# Mutating a minibinder against holo-[acyl-carrier-protein] synthase

An arginine on a helix of holo-[acyl-carrier-protein] synthase from Bacillales offers a binder two kinds of chemistry: a charged tip and a hydrocarbon stem. Our starting design, a 69-residue minibinder, meets it with both acidic side chains and leucines.

Target sequence: MIKGIGIDIVELNRMKDLLQRQKKIINRVLTPLEKDHFEALSEKRRIEFLAGRFAAKEAFSKAFGTGIGQNLSFLDIEIQKDEKGKPFIIKPFSEGVHLSISHSEQYAIAQVVIEKREEII

Starting binder: NDEAEERVEDLRALLDLAIFAAGQLNPAIEAEARAEFAALGGEEIIRNPTEDSERRVYAIYEELRRVFQ

Predicted complex (target, then binder):
Amino acid sequence: MIKGIGIDIVELNRMKDLLQRQKKIINRVLTPLEKDHFEALSEKRRIEFLAGRFAAKEAFSKAFGTGIGQNLSFLDIEIQKDEKGKPFIIKPFSEGVHLSISHSEQYAIAQVVIEKREEII
Amino acid sequence: NDEAEERVEDLRALLDLAIFAAGQLNPAIEAEARAEFAALGGEEIIRNPTEDSERRVYAIYEELRRVFQ
């Protein structure tokens, strides 16, 4: 059973413009491990990565029910890749959390589904 | 000094993310969101950082998302 669902869409050009005028957003959106991956990418891939991670974390916060704020920051959420290169949320928890990220030349979109923890067997 | 300015810029980055998020569907809203952040006292929080500043800026982030969703 589903506890919550969240979706978020980010325009890549808006993210590119923001990053150009405020580099420190990297530190506010990405955890240290995510920054390592980000910095290994080409400039175009960096914008897609940052926008995708922003969208994913916003989507998670919506699915969780709090939004980003005092009780759940971007840095409380960490996304890693599995052995097949598929992104998944490892923090704050991974069990029952389903993530998908897609992008085009103009947009990144992410969806998160969180299953009920109280699901009856 | 450089360290104090670094803290201010770091907090301002969080503000810029709040404005970006608020204007996600309609960039024209960014000006309104920036004005609301100022009305909530956000500029003072950023310019005079305390140990509580990050939490307070996040509280404003949350309010902006609520108002402009």

All structures and binding outcomes here come from computation, not measurement.

That arginine is target R28. Binder helix 1 runs past it and over a nonpolar patch around target F54, while helix 4 lies along the target loop containing I68 and Q70. Each step mutates the incumbent, the best design so far. Residues belong to the binder unless marked as the target's.

## R12P/A13I/Y58W

Is R12P/A13I/Y58W expected to increase affinity? No; a large decrease is expected. In helix 1, I13 adds bulk where alanine fits against target Q22, K24 and I25, and now reaches target R28. In helix 4, W58 loses tyrosine's hold on the target loop. Proline may distort helix 1 and isoleucine may displace it, but their effects cannot be separated.

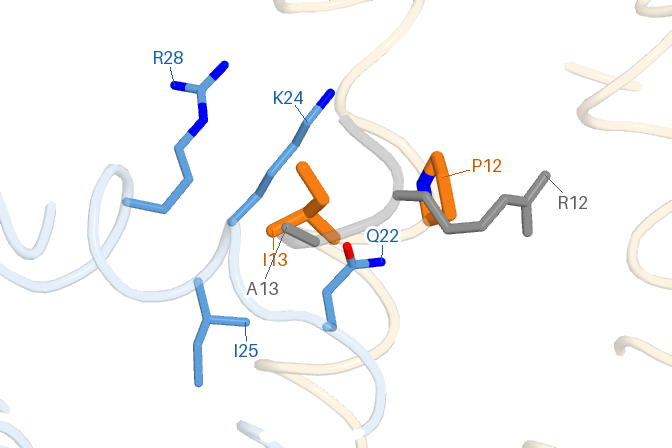
A13I and R12P, with old side chains gray, new ones orange, and target Q22, K24, I25 and R28 blue. Each close-up shows one of several predicted models, with close polar atoms joined by dashes; only those that persist from model to model count as bonds in the text.

## D16A/E30W/Y61D

What would you expect D16A/E30W/Y61D to do to binding? Probably weaken it greatly. A16 settles against target Q22, but W30 in helix 2 trades a salt bridge to target R14 for packing. D61 in helix 4 gives up tyrosine's hydrogen bond to target E58 and most of its contact with target I68 and F74, a surface that seems ill suited to a short acid.

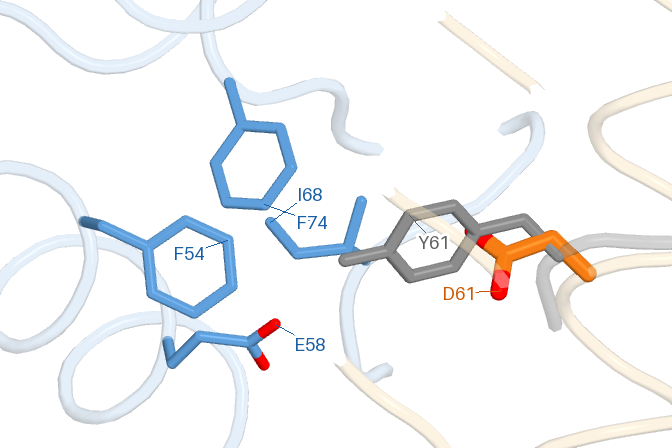
Y61D with target F54, E58, I68 and F74.

## E9K/F20Q/E54Q

If E9K/F20Q/E54Q goes in, is the complex more or less stable? Far less stable, by prediction, with no reliable placement of the binder. In the incumbent, F20 fits among target V10, R14, M15, L18 and F54, while E9 and E54 meet target K24 and R28, respectively. Losing the ring or either negative charge could contribute.

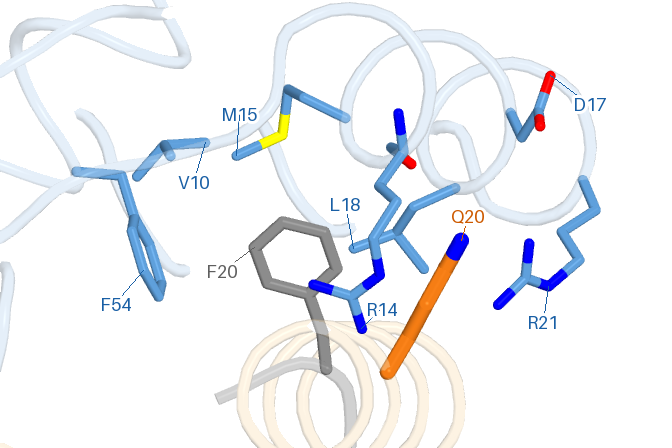
F20Q laid onto the earlier design's pose, with target V10, R14, M15, L18 and F54.

## E6W

Is E6W expected to raise affinity? No; a steep drop is expected, and the binding mode becomes uncertain. E6, early in helix 1, forms a salt bridge with target K24 that tryptophan cannot make, though this alone hardly explains so large an effect.

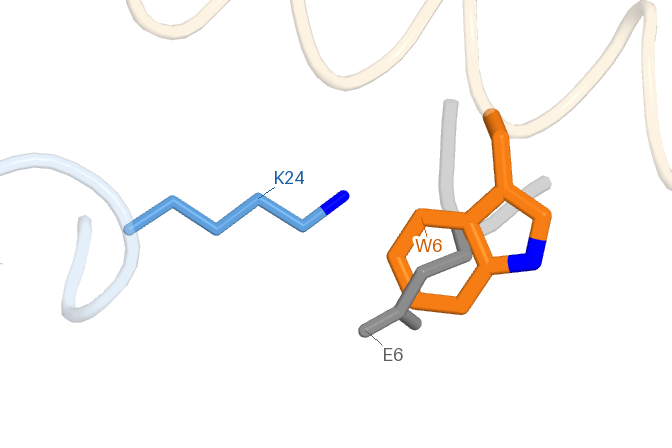
E6W beside target K24.

## L25F

What, if anything, should L25F do to binding strength? Probably strengthen it. This loop leucine has no lasting contact with the target, whereas phenylalanine rests against target strand residues I9, E11 and Y107. The larger, flat ring appears to extend the interface onto underused surface. L25F is carried forward.

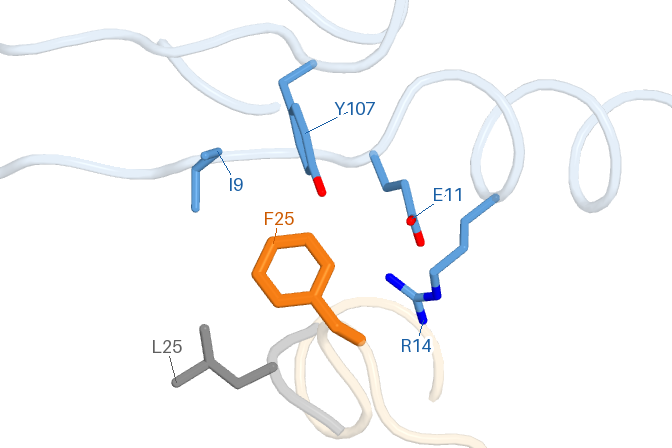
L25F with target I9, E11, R14 and Y107.

## Q24K/Y58W

With Q24K/Y58W, is the complex more or less stable? It is predicted to be more stable. The binder's new loop residue K24 exchanges a backbone hydrogen bond with target R14 for a salt bridge to target D8, although positive target K62 is close. W58 covers target I68, G69, Q70 and S73 as tyrosine does, but with a broader ring. Neither mutation is tested alone, and both join the incumbent.

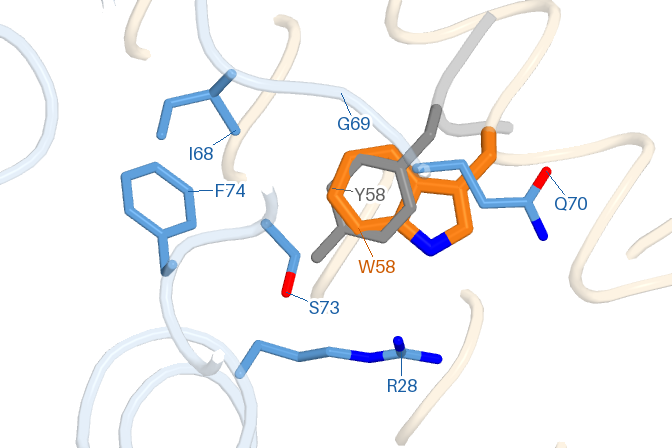
Y58W with target I68, G69, Q70 and S73.

## R55K/E62Q

Is R55K/E62Q expected to increase affinity? No; a decrease is expected. In helix 4, either residue at position 55 only grazes target Q70. Q62 stays against target G69 but loses the hydrogen bond to the backbone of target Q70, perhaps because an amide is a weaker acceptor than a carboxylate.

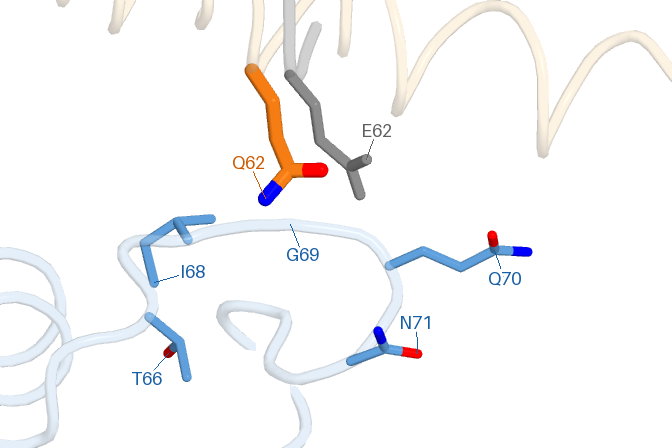
E62Q with target I68, G69 and Q70.

## A21M

What would you expect A21M to do to binding? Probably weaken it. This helix 1 alanine scarcely reaches target F54 and E58, while methionine presses against target F54 and F74. However, E9 loses its hydrogen bonds to target Q22, and L17 leaves target I25, suggesting that the added bulk shifts the helix.

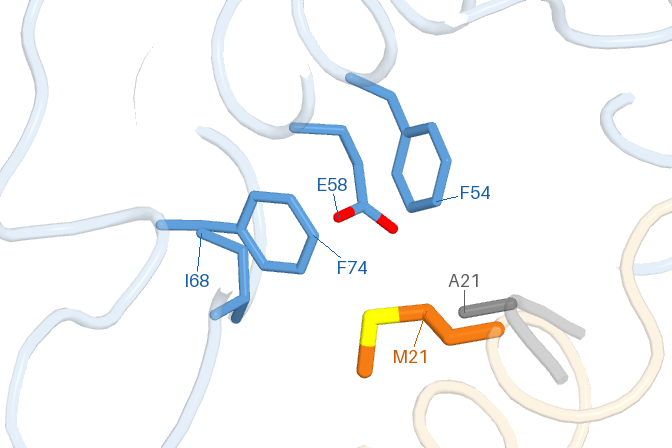
A21M with target F54, E58, I68 and F74.

## L17K/Y61R

If L17K/Y61R goes in, does the complex gain or lose stability? A large loss is predicted, and no dependable bound structure emerges. The incumbent's L17 nestles among target I25, R28, V29 and F54, and Y61 leans on target I68. Burying positive charges against these largely nonpolar surfaces is probably costly.

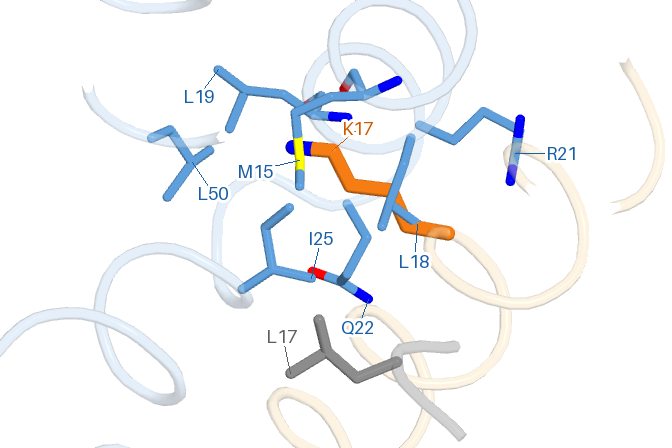
L17K laid onto the earlier design's pose, with target M15, L18, Q22 and I25.

## Y61Q

Is Y61Q expected to improve affinity? No; a decline is expected. Glutamine keeps little of tyrosine's contact with target I68. Nearby R65 picks up target I68 and E58 but loses a hydrogen bond to the backbone of target T66. An aromatic ring seems the better cover for this patch.

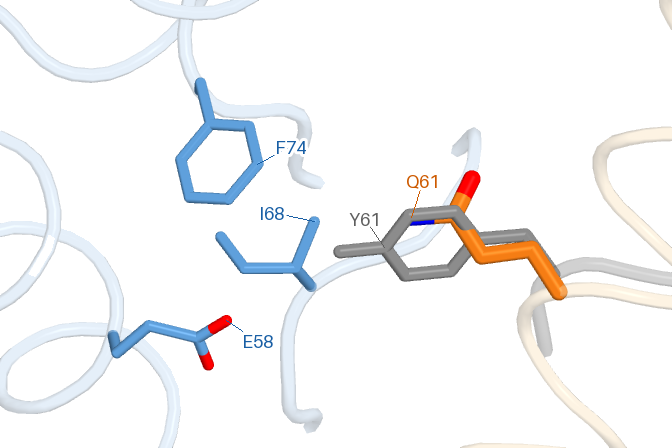
Y61Q with target E58, I68 and F74.

## A13S/W58Y

What should A13S/W58Y do to binding strength? Probably weaken it sharply. S13 gains a hydrogen bond to target R28 but leaves target I25, and Y58 no longer lies against target Q70. Either loss of packing could matter, and the new hydrogen bond apparently does not compensate.

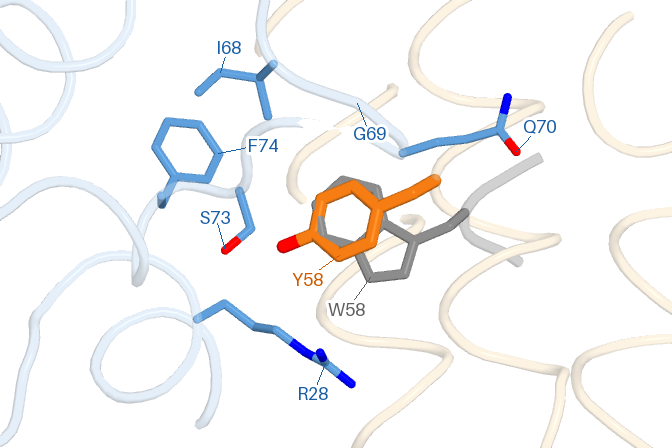
W58Y with target I68, G69, Q70 and S73.

## L14Q

With L14Q, is the complex more or less stable? Much less stable, as modelled. Glutamine keeps leucine's contact with target R28 and adds a hydrogen bond, yet L17, a turn along helix 1, loses touch with that arginine. Its stem may prefer nonpolar cover, though the contacts explain the size of the drop poorly.

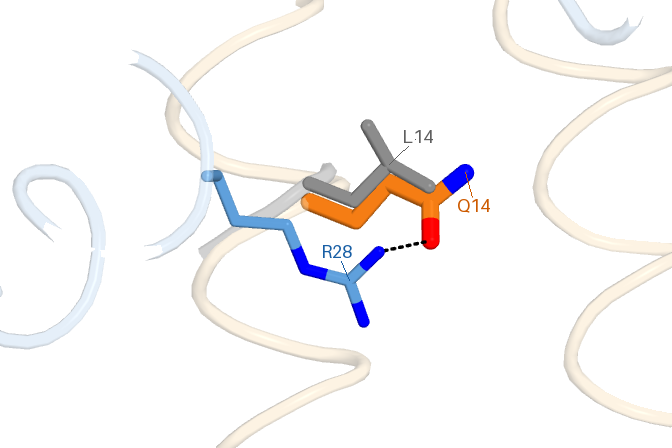
L14Q beside target R28.

## L17M

Is L17M expected to increase affinity? No; a decrease is expected. Methionine retains target I25, R28 and V29 but swaps target F54 for F74. Both side chains are hydrophobic, so leucine's branched shape and lower flexibility may make the difference.

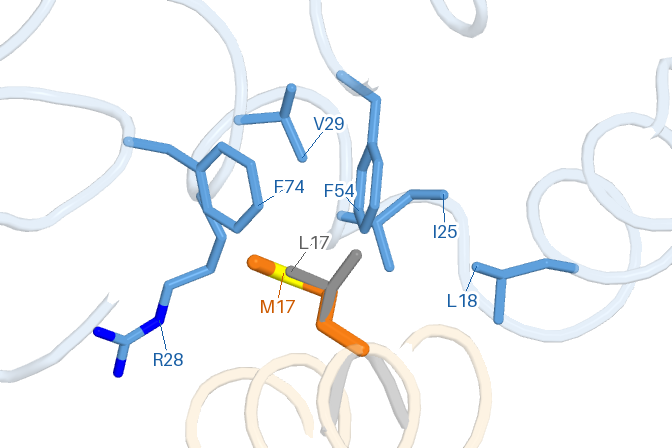
L17M with target I25, R28, V29, F54 and F74.

## E9P/L17Y/E30D

What would you expect E9P/L17Y/E30D to do to binding? Probably weaken it severely. The binder cannot be placed with confidence, so only the old contacts guide us. Proline removes E9's side-chain hydrogen bond to target Q22 and may bend helix 1, tyrosine may overfill L17's pocket, and D30 has less reach toward target R14.

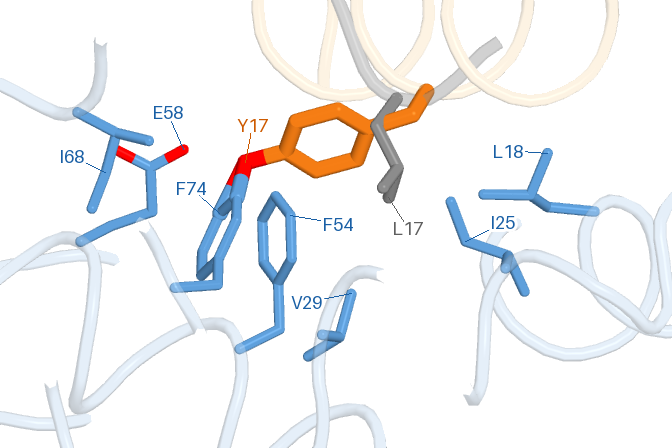
L17Y with target I25, V29, F54 and F74.

## A13T

If A13T goes in, is the complex more or less stable? It is computed to be far less stable. Threonine still meets target Q22 and K24 but loses target I25, and E9's backbone hydrogen bond to target Q22 disappears. Together with the isoleucine and serine variants, this suggests a tight spot suited to a small, nonpolar side chain.

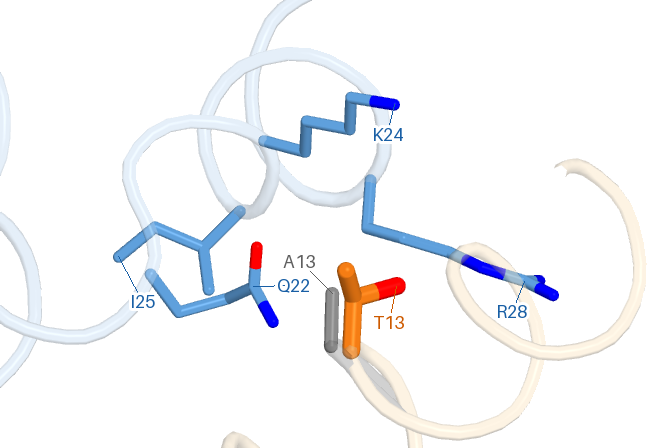
A13T with target Q22, K24, I25 and R28.

## K24E

Is K24E in the binder expected to raise affinity? No; essentially no change is expected. The salt bridge to target D8 becomes a pairing of like charges, while the repulsion near target K62 goes away. These effects may offset each other, or charge may matter little in this loop. This hints that W58 contributes more to the Q24K/Y58W gain.

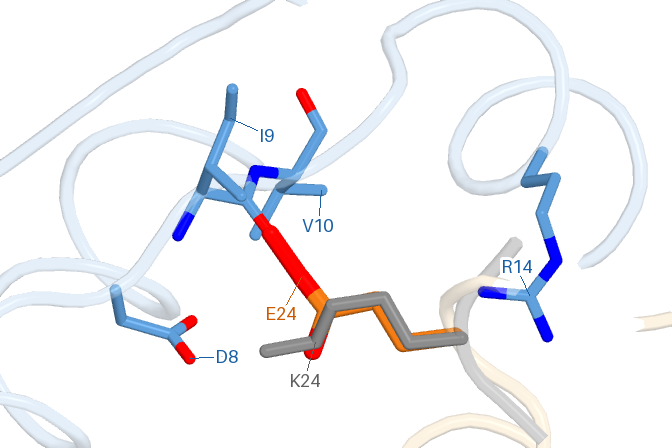
K24E with target D8, I9, V10 and R14.

## D2P/R12E/L15R

What, if anything, should D2P/R12E/L15R do to binding? Probably strengthen it. All lie in helix 1, where positions 2 and 15 stay clear of the target and position 12 only brushes target Q22. Elsewhere, E9 and D10 gain salt bridges to target K24, D10 gives up its bridge to target R28, and D16 replaces E9 in hydrogen bonding to target Q22. The benefit seems indirect and cannot be assigned to one mutation. All three are carried forward.

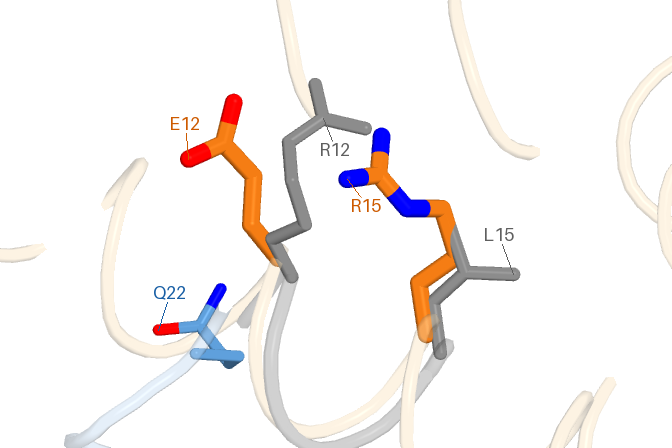
R12E and L15R with target Q22.

## E6D/F20R/R65I

With E6D/F20R/R65I, is the complex more or less stable? Far less stable, by prediction. D6 gains a salt bridge to target K24, but R20 abandons target V10, M15 and F54 and brings positive charge near target R14 and R21. In helix 4, I65 loses arginine's hydrogen bonds to the backbone of target T66 and I68. Either loss could outweigh the new bridge.

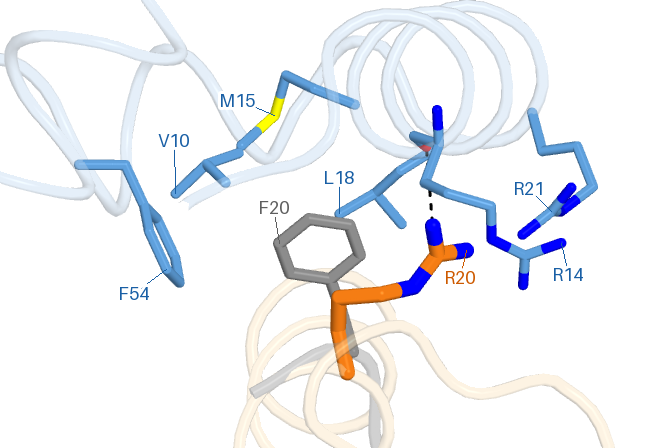
F20R with target V10, R14, M15, L18, R21 and F54.

## D10W/L11D/E30D

Is D10W/L11D/E30D expected to increase affinity? No; a decrease is expected. In helix 1, W10 trades a salt bridge to target K24 for packing against target N27 and R28, and D11 gains a bridge to target R28. D30 keeps the one to target R14. These contacts do not explain the decline, though aspartate's low helix propensity might contribute.

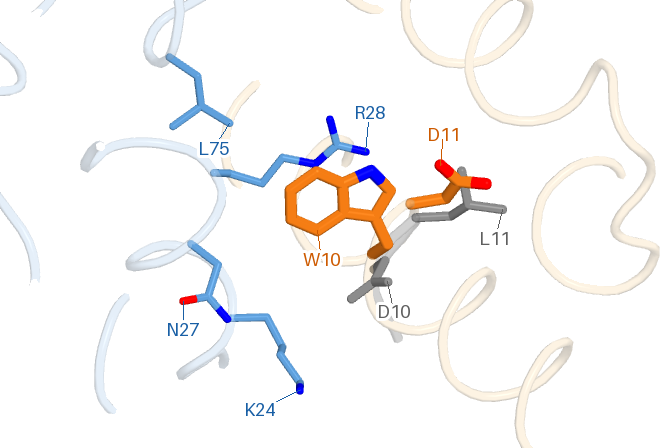
D10W and L11D with target K24, N27, R28 and L75.

## D2P/R12E/L15R/Q24K/L25F/Y58W

The best design overall combines these mutations. It is predicted to bind far better than the start, and its interface is modelled with confidence.

Final binder: NPEAEERVEDLEALRDLAIFAAGKFNPAIEAEARAEFAALGGEEIIRNPTEDSERRVWAIYEELRRVFQ

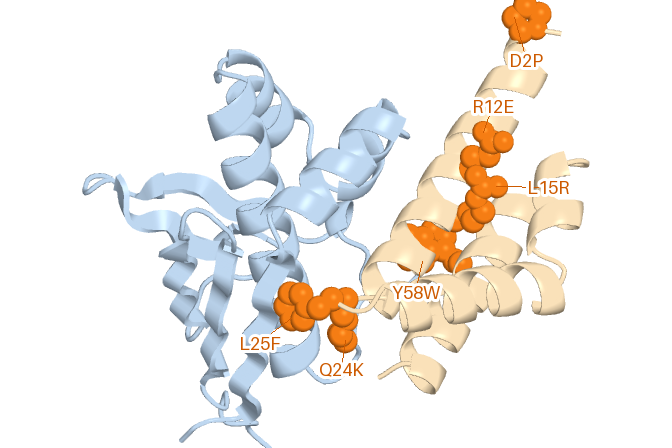
The whole final complex, with the target pale blue, the binder pale orange and side chains that differ from the start as orange spheres.

The predictions favor a closely fitted nonpolar face on helix 1: alanine at 13 against target I25, leucine at 14 against target R28, leucine at 17 against target V29 and F54, and phenylalanine at 20 among target V10, M15 and L18. Aromatic rings widen the interface, with F25 on the target's strands and W58 and Y61 on the loop around target I68. Support for F20 and W58 comes only from combined mutations.

Around this core, the favored design offers acids to the target's basic residues: E9 and D10 to target K24, E30 to target R14, and E54 to target R28. E62 and R65 hydrogen bond to the target loop's backbone, while binder position 24 tolerates either charge.

The predictions argue against added bulk at 6, 13 or 21, polar or charged replacements at 14, 17, 20 or 61, and probably proline in the middle of helix 1. At 17, even methionine falls short of leucine, so this target appears to select for shape as well as hydrophobicity.